Researcher: The target is a flavin reductase family protein from an Alphaproteobacteria bacterium, or possibly one domain of it, with this sequence: MNFDPRAFRDCLSRFATGITVVTCKDAEGTPHGMTVNSFNSVSLDPPLILFSLARDARSLASFETATSYAVNVLSADQMDISQKFSSVGVEKWQDTSWSDGELGAPLLADVMATFECYPETTVDGGDHIIFIGRVEQCSQNEDAMPLLYYAGRYAELADN

The starting design is a 78-residue minibinder: GKPKREAYLAELKKDKQGYIIYRIYEIILKIGDEDKAKAVAKGYLKQLSKLKKFKALSDEEIEKIADDLIEFAREEKQ

This is the structural model for those sequences.
């Protein structure tokens, strides 16, 4: 494999993922959210998860200083939410249904699962920062189907 | 001093509300401007005070906690 950026991204895209929106509030109480597909589990004991954010993300500083954040795992019918929170310069919060979680981070309505976290640590990831969160509370909707991302496109689980 | 600061921080870590205050302390350690650091601390303390599971904090308590955090952050940076 050469390390042409397009070829590398194409290889990465062969790994199907779910889609999440990571959310927090800054010191002024302003909500922030970003669509990412970098969510993964880390540990059961202690309960840890991770996600990574680009160093040039506009909300990066807000996540770096947040006292808590949440991971909102999107359901299959939430493609519009995924697109909204991956966009720049779009009104995200006024038309989005959300509430404060128990740690204060925004929880998006009707998601497949939530993980409410204290920041545990961060790790240098080149042009990204890896956030490791300690999960204090989580929830799920067992009836929801996942929103998937594969080969640069949204996808769904097969009905088998 | 160091012993007093360490005792204060250890006491914070004993419960979930105190742990959030300890996280606020870690955030303000990274802020060089003390006026900005205090404003940030008060902002997060006001948000913490609104969480239903935790004891509400009066404006006087928020001010005192923020002052204590700034004092101990100053000591740690020296």
């Amino acid at each position: 494999m050469n390390f042409d950026p397009r070829a590398f991204r194409d290889c990465l895209s062969r790994f199907a993922t779910g889609i999440t929106v990571v959310t927090c509030k800054d010191a002024e109480g302003t909500p922030h959210g970003m669509t990412v597909n970098s969510f993964n589990s880390v540990s059961l004991d202690p309960p840890l998860i991770l996600f990574s954010l680009a160093r040039d993300a506009r909300s990066l500083a807000s996540f770096e200083t947040a006292t808590s954040y949440a991971v909102n795992v999107l359901s299959a019918d939430q493609m519009d939410i995924s697109q909204k929170f991956s966009s720049v310069g779009v009104e995200k919060w006024q038309d989005t249904s959300w509430s404060d979680g128990e740690l204060g981070a925004p929880l998006l309505a009707d998601v497949m699962a939530t993980f409410e976290c204290y920041p545990e640590t961060t790790v240098d990831g080149g042009d990204h920062i890896i956030f490791i969160g300690r999960v204090e509370q989580c929830s799920q909707n067992e009836d929801a189907m996942p929103l998937l991302y594969y080969a640069g496109r949204y996808a769904e689980l097969a009905d088998n | 001093g160091k012993p007093k600061r360490e005792a204060y921080l250890a006491e914070l870590k004993k419960d979930k509300q105190g742990y959030i205050i300890y996280r606020i302390y870690e955030i303000i350690l990274k802020i060089g401007d003390e006026d900005k650091a205090k404003a940030v601390a008060k902002g997060y303390l006001k948000q913490l005070s609104k969480l239903k599971k935790f004891k509400a904090l009066s404006d006087e308590e928020i001010e005192k906690i923020a002052d204590d955090l700034i004092e101990f952050a100053r000591e740690e940076k020296q």

Where do the two meet?

Modeller: All the structures and binding outcomes here come from computation, and none is a measurement. The binder lies across a patch of target strands, loops and helix. From its second helix, Lys16 forms a salt bridge with target Glu136, Tyr19 and Ile20 rest on target Tyr118, Arg23 meets target Pro119, and Ile27 covers target Thr65 and Thr67.

On the binder's third helix, Val40 touches target Ala27, while Gln47 hydrogen-bonds to the backbone of target Asp26 and Ala27. Between them, Tyr44 lies against target Asp26, Ala27 and Thr67, with hydrogen bonds to target Thr65 and the Ala27 backbone. In the following binder loop, Leu51 sits on target Leu103 and Gly104, and Lys53 pairs with target Glu102.

Researcher: Each trial is compared with the best design so far, the reference, which is initially the starting design. What does the binder mutation Tyr44Leu do?

Modeller: It is predicted to be tolerated, with no clear gain, so the reference stays. Leucine keeps the packing on target Ala27 and Thr67 but gives up Asp26 and the tyrosine's hydrogen bonds. Binder Ile20 and Ile24 pick up target Thr67, while several contacts farther away lapse, including the Lys53 salt bridge. This suggests that a hydrophobic side chain can serve here without hydrogen bonding.

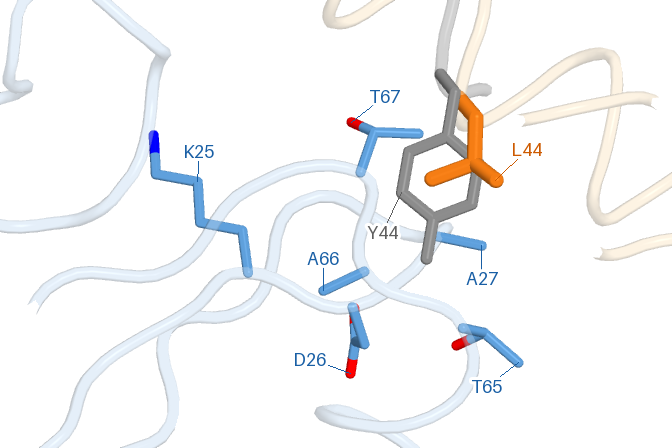
Tyr44Leu near target Asp26, Ala27, Thr65 and Thr67, with the old side chain in gray, the new one in orange and target residues in blue. Only one of the repeated predictions is pictured each time, with dashes for its possible hydrogen bonds; the description keeps to bonds found in a majority of the models.

Researcher: And Tyr44Ile?

Modeller: Predicted binding is greatly reduced, and the mutation is dropped. Isoleucine touches the same target residues as leucine, Ala27 and Thr67, so its own contacts don't explain the difference. It branches closer to the backbone, which may fit this spot on the helix poorly. The neighbouring binder isoleucines also make no new contact with target Thr67 this time.

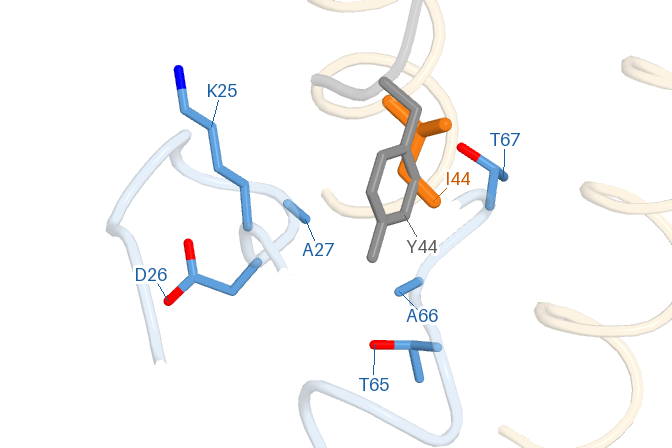
Tyr44Ile beside target Asp26, Ala27, Thr65 and Thr67.

Researcher: What happens with Arg23Trp + Leu51Tyr?

Modeller: The pair is predicted to bind far worse and is set aside. On the second helix, Trp23 keeps target Pro119, adds Thr67 and Thr121, and hydrogen-bonds to the Ala66 backbone. In the binder loop, Tyr51 covers target Leu103 and Gly104 as leucine does. However, binder Val40 loses target Ala27, and the Lys53 salt bridge disappears. The bulky rings may shift how the binder sits, though neither can be blamed individually.

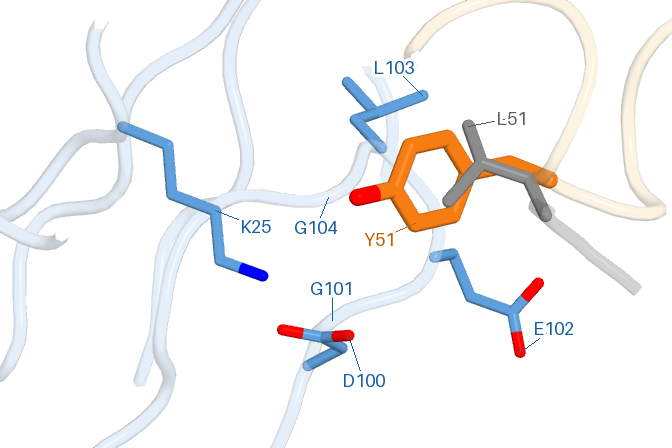
Leu51Tyr with target Glu102, Leu103 and Gly104.

Researcher: How about Val40Ile, on the third helix?

Modeller: Predicted binding is essentially unchanged, so valine remains. Both side chains make a nonpolar contact with Ala27 in the target loop. The extra carbon finds no new partner, which probably explains why it adds nothing.

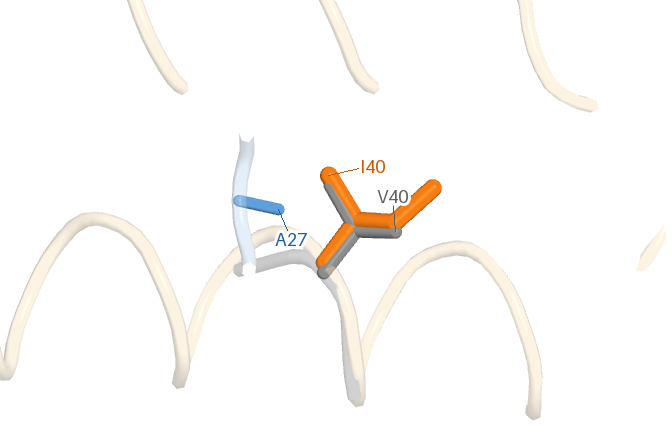
Val40Ile next to target Ala27.

Researcher: What comes of Arg23Ala + Gln47His?

Modeller: Together they are predicted to be severely damaging, and neither is kept. The binder has no reliable placement, so I can't describe new contacts. Alanine removes most of the side chain that reaches target Pro119. Histidine replaces the flexible amide that bonds to the backbone of target Asp26 and Ala27 with a rigid ring. Either change could matter, and this trial doesn't separate them.

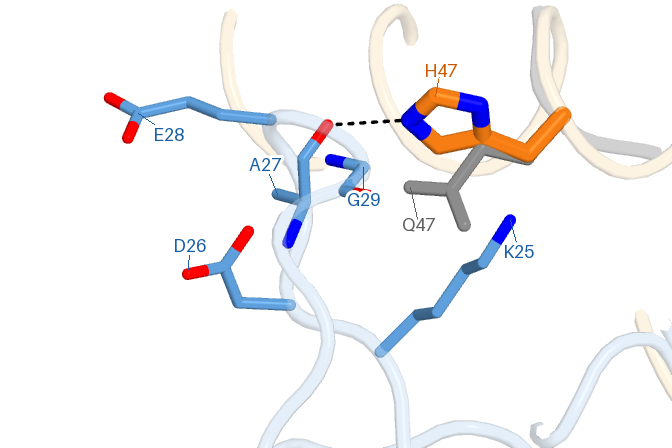
Gln47His by target Asp26, Ala27 and Glu28.

Researcher: What does the model make of Tyr44Gln?

Modeller: It is predicted to diminish binding, so tyrosine stays. Glutamine still touches target Ala27 and Thr67 and hydrogen-bonds to the Thr65 backbone, but no longer lies against Asp26. Nearby, binder Val40 loses target Ala27, and binder Gln47 loses its bond to target Asp26. Given the leucine result, I infer that a polar amide is a poor substitute for well-fitting nonpolar surface here.

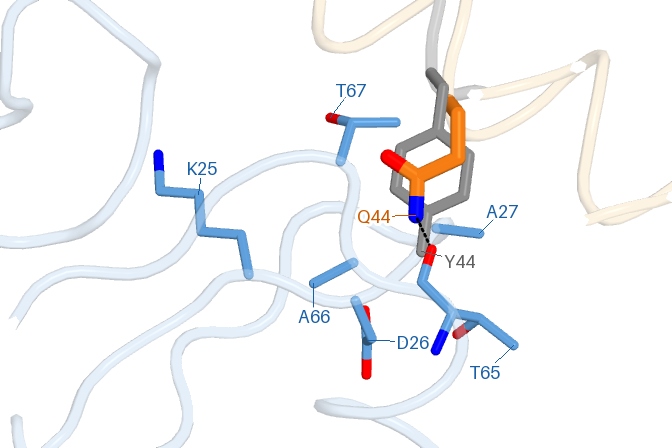
Tyr44Gln among target Asp26, Ala27, Thr65 and Thr67.

Researcher: And Gln47Arg?

Modeller: That design is predicted to bind much worse and is discarded. No dependable bound arrangement emerges, leaving arginine's contacts unknown. Glutamine's amide can both donate and accept hydrogen bonds, and it apparently has the right reach for the backbone of target Asp26 and Ala27. Arginine is longer, charged and only a donor, so it may be unable to reproduce that fit.

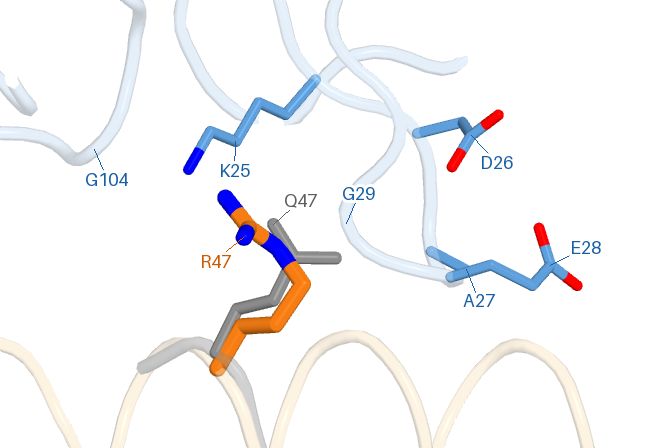
Gln47Arg alongside target Lys25, Asp26, Ala27 and Glu28.

Researcher: What about Tyr44Arg?

Modeller: Predicted binding is reduced, and the reference stands. Arginine preserves the packing on target Asp26, Ala27 and Thr67, and hydrogen-bonds to Thr65 and the backbone of Lys25 and Asp26. Meanwhile, binder Lys16, Tyr19 and Val40 lose packing contacts. Burying a charged group costs it favorable interactions with water, and these hydrogen bonds may not repay that cost.

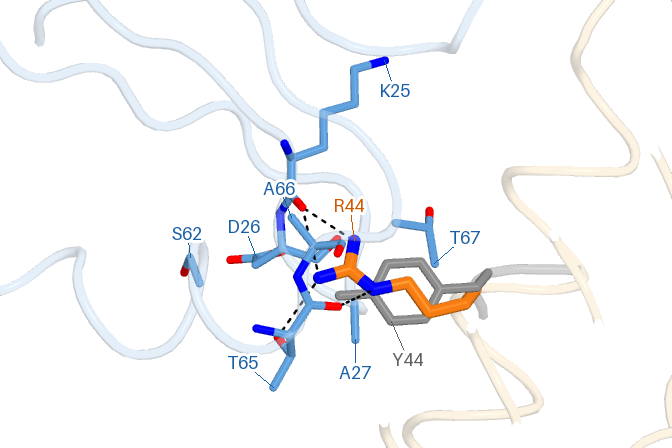
Tyr44Arg with target Lys25, Asp26, Ala27, Thr65 and Thr67.

Researcher: How does Tyr19Trp + Leu51Phe fare?

Modeller: It is predicted to diminish binding sharply, so both mutations are left behind. On the second helix, Trp19 keeps target Tyr118 and extends to Pro119. Phe51 retains target Leu103 and Gly104, while binder Val40 loses target Ala27. Those modest changes don't account for such a drop. Both pairs with an aromatic residue at binder position 51 do badly, which hints at a size limit, but the accompanying tryptophans could equally be responsible.

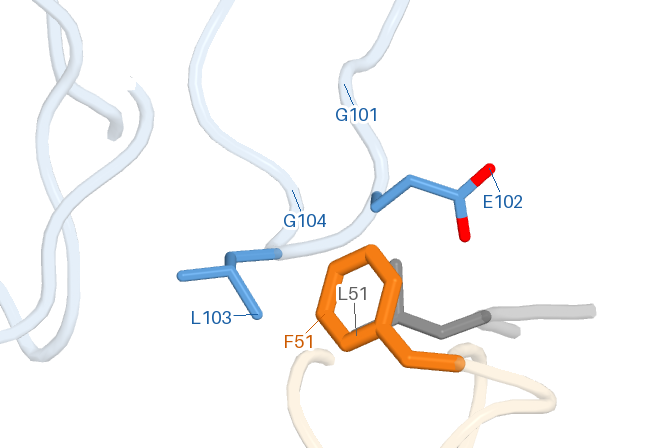
Leu51Phe near target Glu102, Leu103 and Gly104.

Researcher: What is the effect of Lys16Asn + Ile27Val, both on the second helix?

Modeller: This combination is predicted to boost binding and becomes the reference. Asn16 gives up the salt bridge with target Glu136 and settles against target Tyr118. Val27 keeps target Thr65 but releases Thr67, which binder Ile20 now touches. Binder Tyr19 gains a hydrogen bond to the backbone of target Pro119, and binder Lys53 takes over the pairing with Glu136. The shorter side chains may let the helix seat better, although this trial alone can't divide the credit.

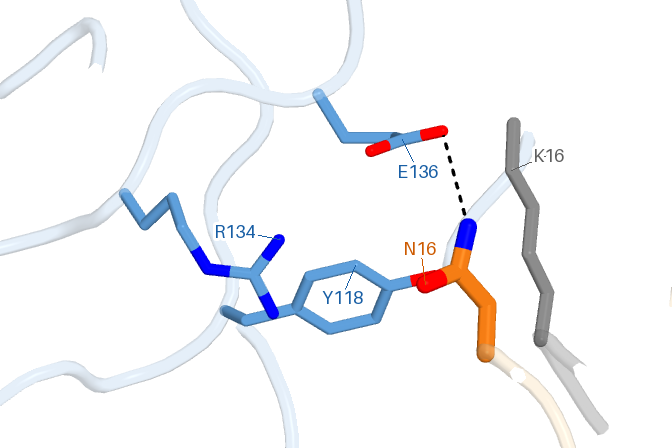
Lys16Asn beside target Tyr118, Arg134 and Glu136.

Researcher: With those carried forward, what does Arg23Lys + Val40Ile do?

Modeller: Predicted binding is about the same, and the reference is retained. Lys23 keeps target Pro119, bonds to its backbone and also touches Thr67. At the same time, binder Tyr19 and Ile20 lose their new contacts with those very residues, so the exchange may simply balance out. Binder Ile40 again meets only target Ala27.

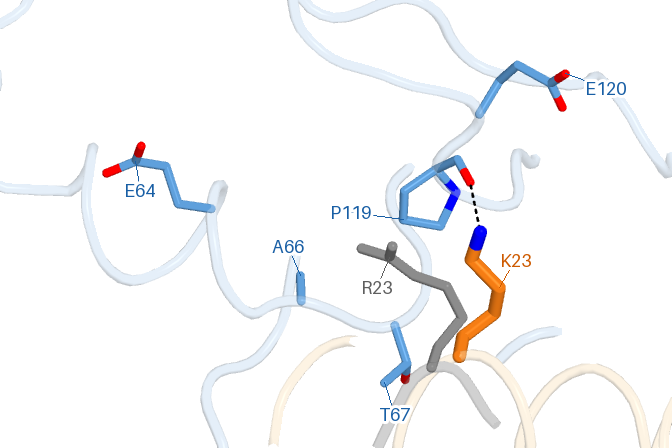
Arg23Lys with target Glu64, Ala66, Thr67 and Pro119.

Researcher: And Val27Ile, which restores the starting residue?

Modeller: The reversal is predicted to be damaging, so valine stays. Either side chain contacts target Thr65, but with isoleucine, binder Tyr19 loses its hydrogen bond to the target Pro119 backbone. The extra carbon may hold the helix slightly away. This isolates a predicted benefit of Val27 when Asn16 is present, while leaving Asn16's own contribution unresolved.

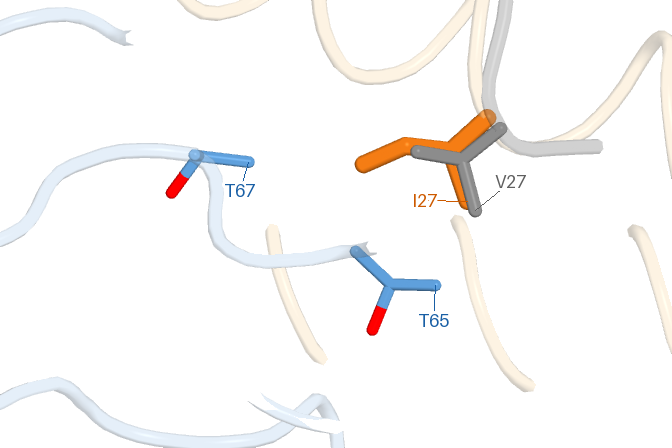
Val27Ile by target Thr65 and Thr67.

Researcher: What happens with Gln47Asp?

Modeller: Predicted binding is drastically reduced, and glutamine is kept. The model can't place this binder with confidence. Aspartate is shorter and cannot donate a hydrogen bond to a backbone carbonyl. It would also bring negative charge near target Asp26 and Glu28. Since arginine does badly too, the likelier lesson is that this position needs glutamine's length and neutral amide.

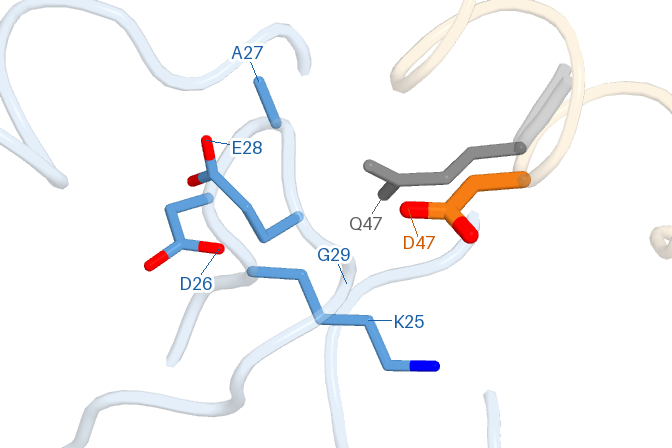
Gln47Asp near target Asp26, Ala27 and Glu28.

Researcher: How about Arg23Ile?

Modeller: It is predicted to be tolerated but brings no advantage, so arginine remains. Isoleucine keeps target Pro119 and adds Thr67 and Tyr118, while binder Asn16, Tyr19 and Ile20 each give up a contact in that area. A positive charge therefore seems unnecessary here. Arginine, lysine and isoleucine all offer a stretch of hydrocarbon to lay against the proline.

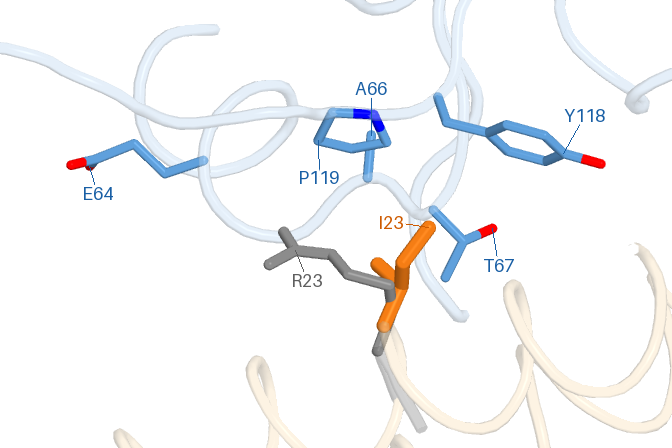
Arg23Ile among target Thr67, Tyr118 and Pro119.

Researcher: What does Tyr44Phe do?

Modeller: It is predicted to bind better, and joins Asn16 and Val27 in the reference. Removing the hydroxyl eliminates the hydrogen bonds to target Thr65 and the Ala27 backbone, along with packing on Thr65 and Ala66. The ring still rests on target Asp26, Ala27 and Thr67. I infer that the ring supplies the useful fit, whereas the hydroxyl costs more to bury than its bonds return. That agrees with leucine being tolerated and with glutamine and arginine faring worse, while isoleucine suggests that shape matters too.

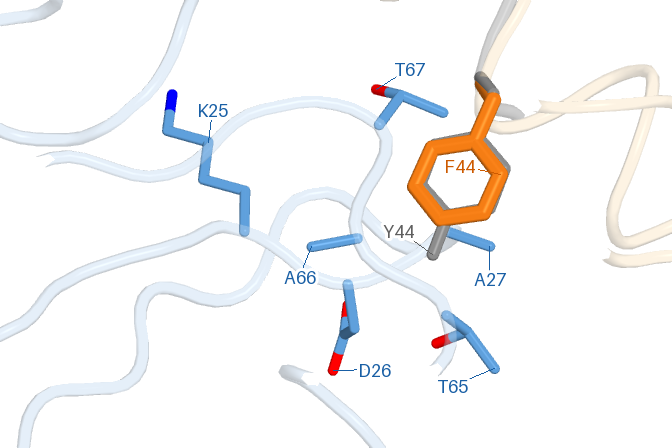
Tyr44Phe with target Asp26, Ala27, Thr65 and Thr67.

Researcher: And Arg74Lys?

Modeller: Predicted binding is effectively unchanged, so it isn't adopted. This position is on the binder's fourth helix, where neither side chain makes lasting contact with the target, and the swap preserves the charge. Binder Ile20 loses its contact with target Thr67, with no evident consequence.

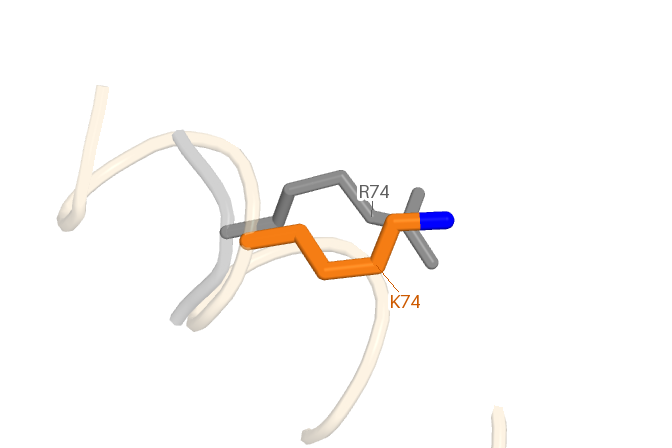
Arg74Lys, with no target residue close enough to be drawn.

Researcher: Which design is best overall?

Modeller: The one carrying Lys16Asn + Ile27Val + Tyr44Phe: GKPKREAYLAELKKDNQGYIIYRIYEVILKIGDEDKAKAVAKGFLKQLSKLKKFKALSDEEIEKIADDLIEFAREEKQ

It is predicted to bind far better than the starting design, and its interface is modelled with confidence. In this complex, binder Asn16 also hydrogen-bonds to target Tyr118, and binder Arg23 bonds to the backbone of target Glu64 and Ala66.

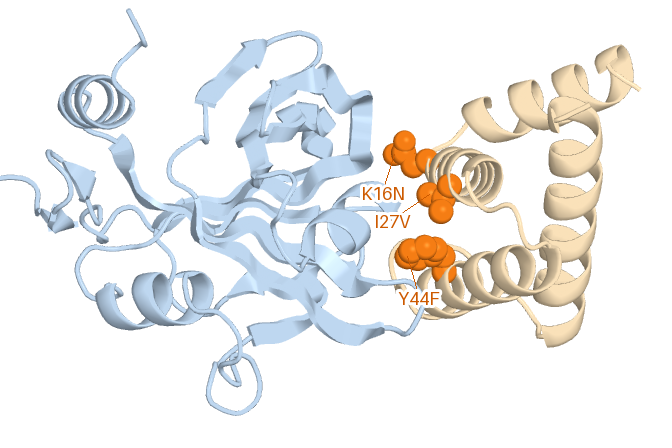
The whole final complex, with the target in pale blue, the binder in pale orange and the side chains that differ from the start as orange spheres.

Researcher: So what does this target want from a binder?

Modeller: On the binder's third helix, the predictions favor a nonpolar ring at position 44, against target Asp26, Ala27 and Thr67, and glutamine at 47 to bond with the target loop's backbone. Valine or isoleucine serves at 40. On the second helix, they favor a compact valine at 27 against target Thr65, with Asn16, Tyr19 and Ile20 gathered around target Tyr118. Position 23 accepts arginine, lysine or isoleucine over target Pro119. In the binder loop, Leu51 covers target Leu103 and Lys53 pairs with target Glu136.

The predictions argue against isoleucine, glutamine or arginine at binder position 44, and against either charge at 47. Larger aromatics at 19, 23 and 51 deserve caution, though they appear only in pairs. At this site, a well-fitting shape seems to count for more than extra contacts or hydrogen bonds.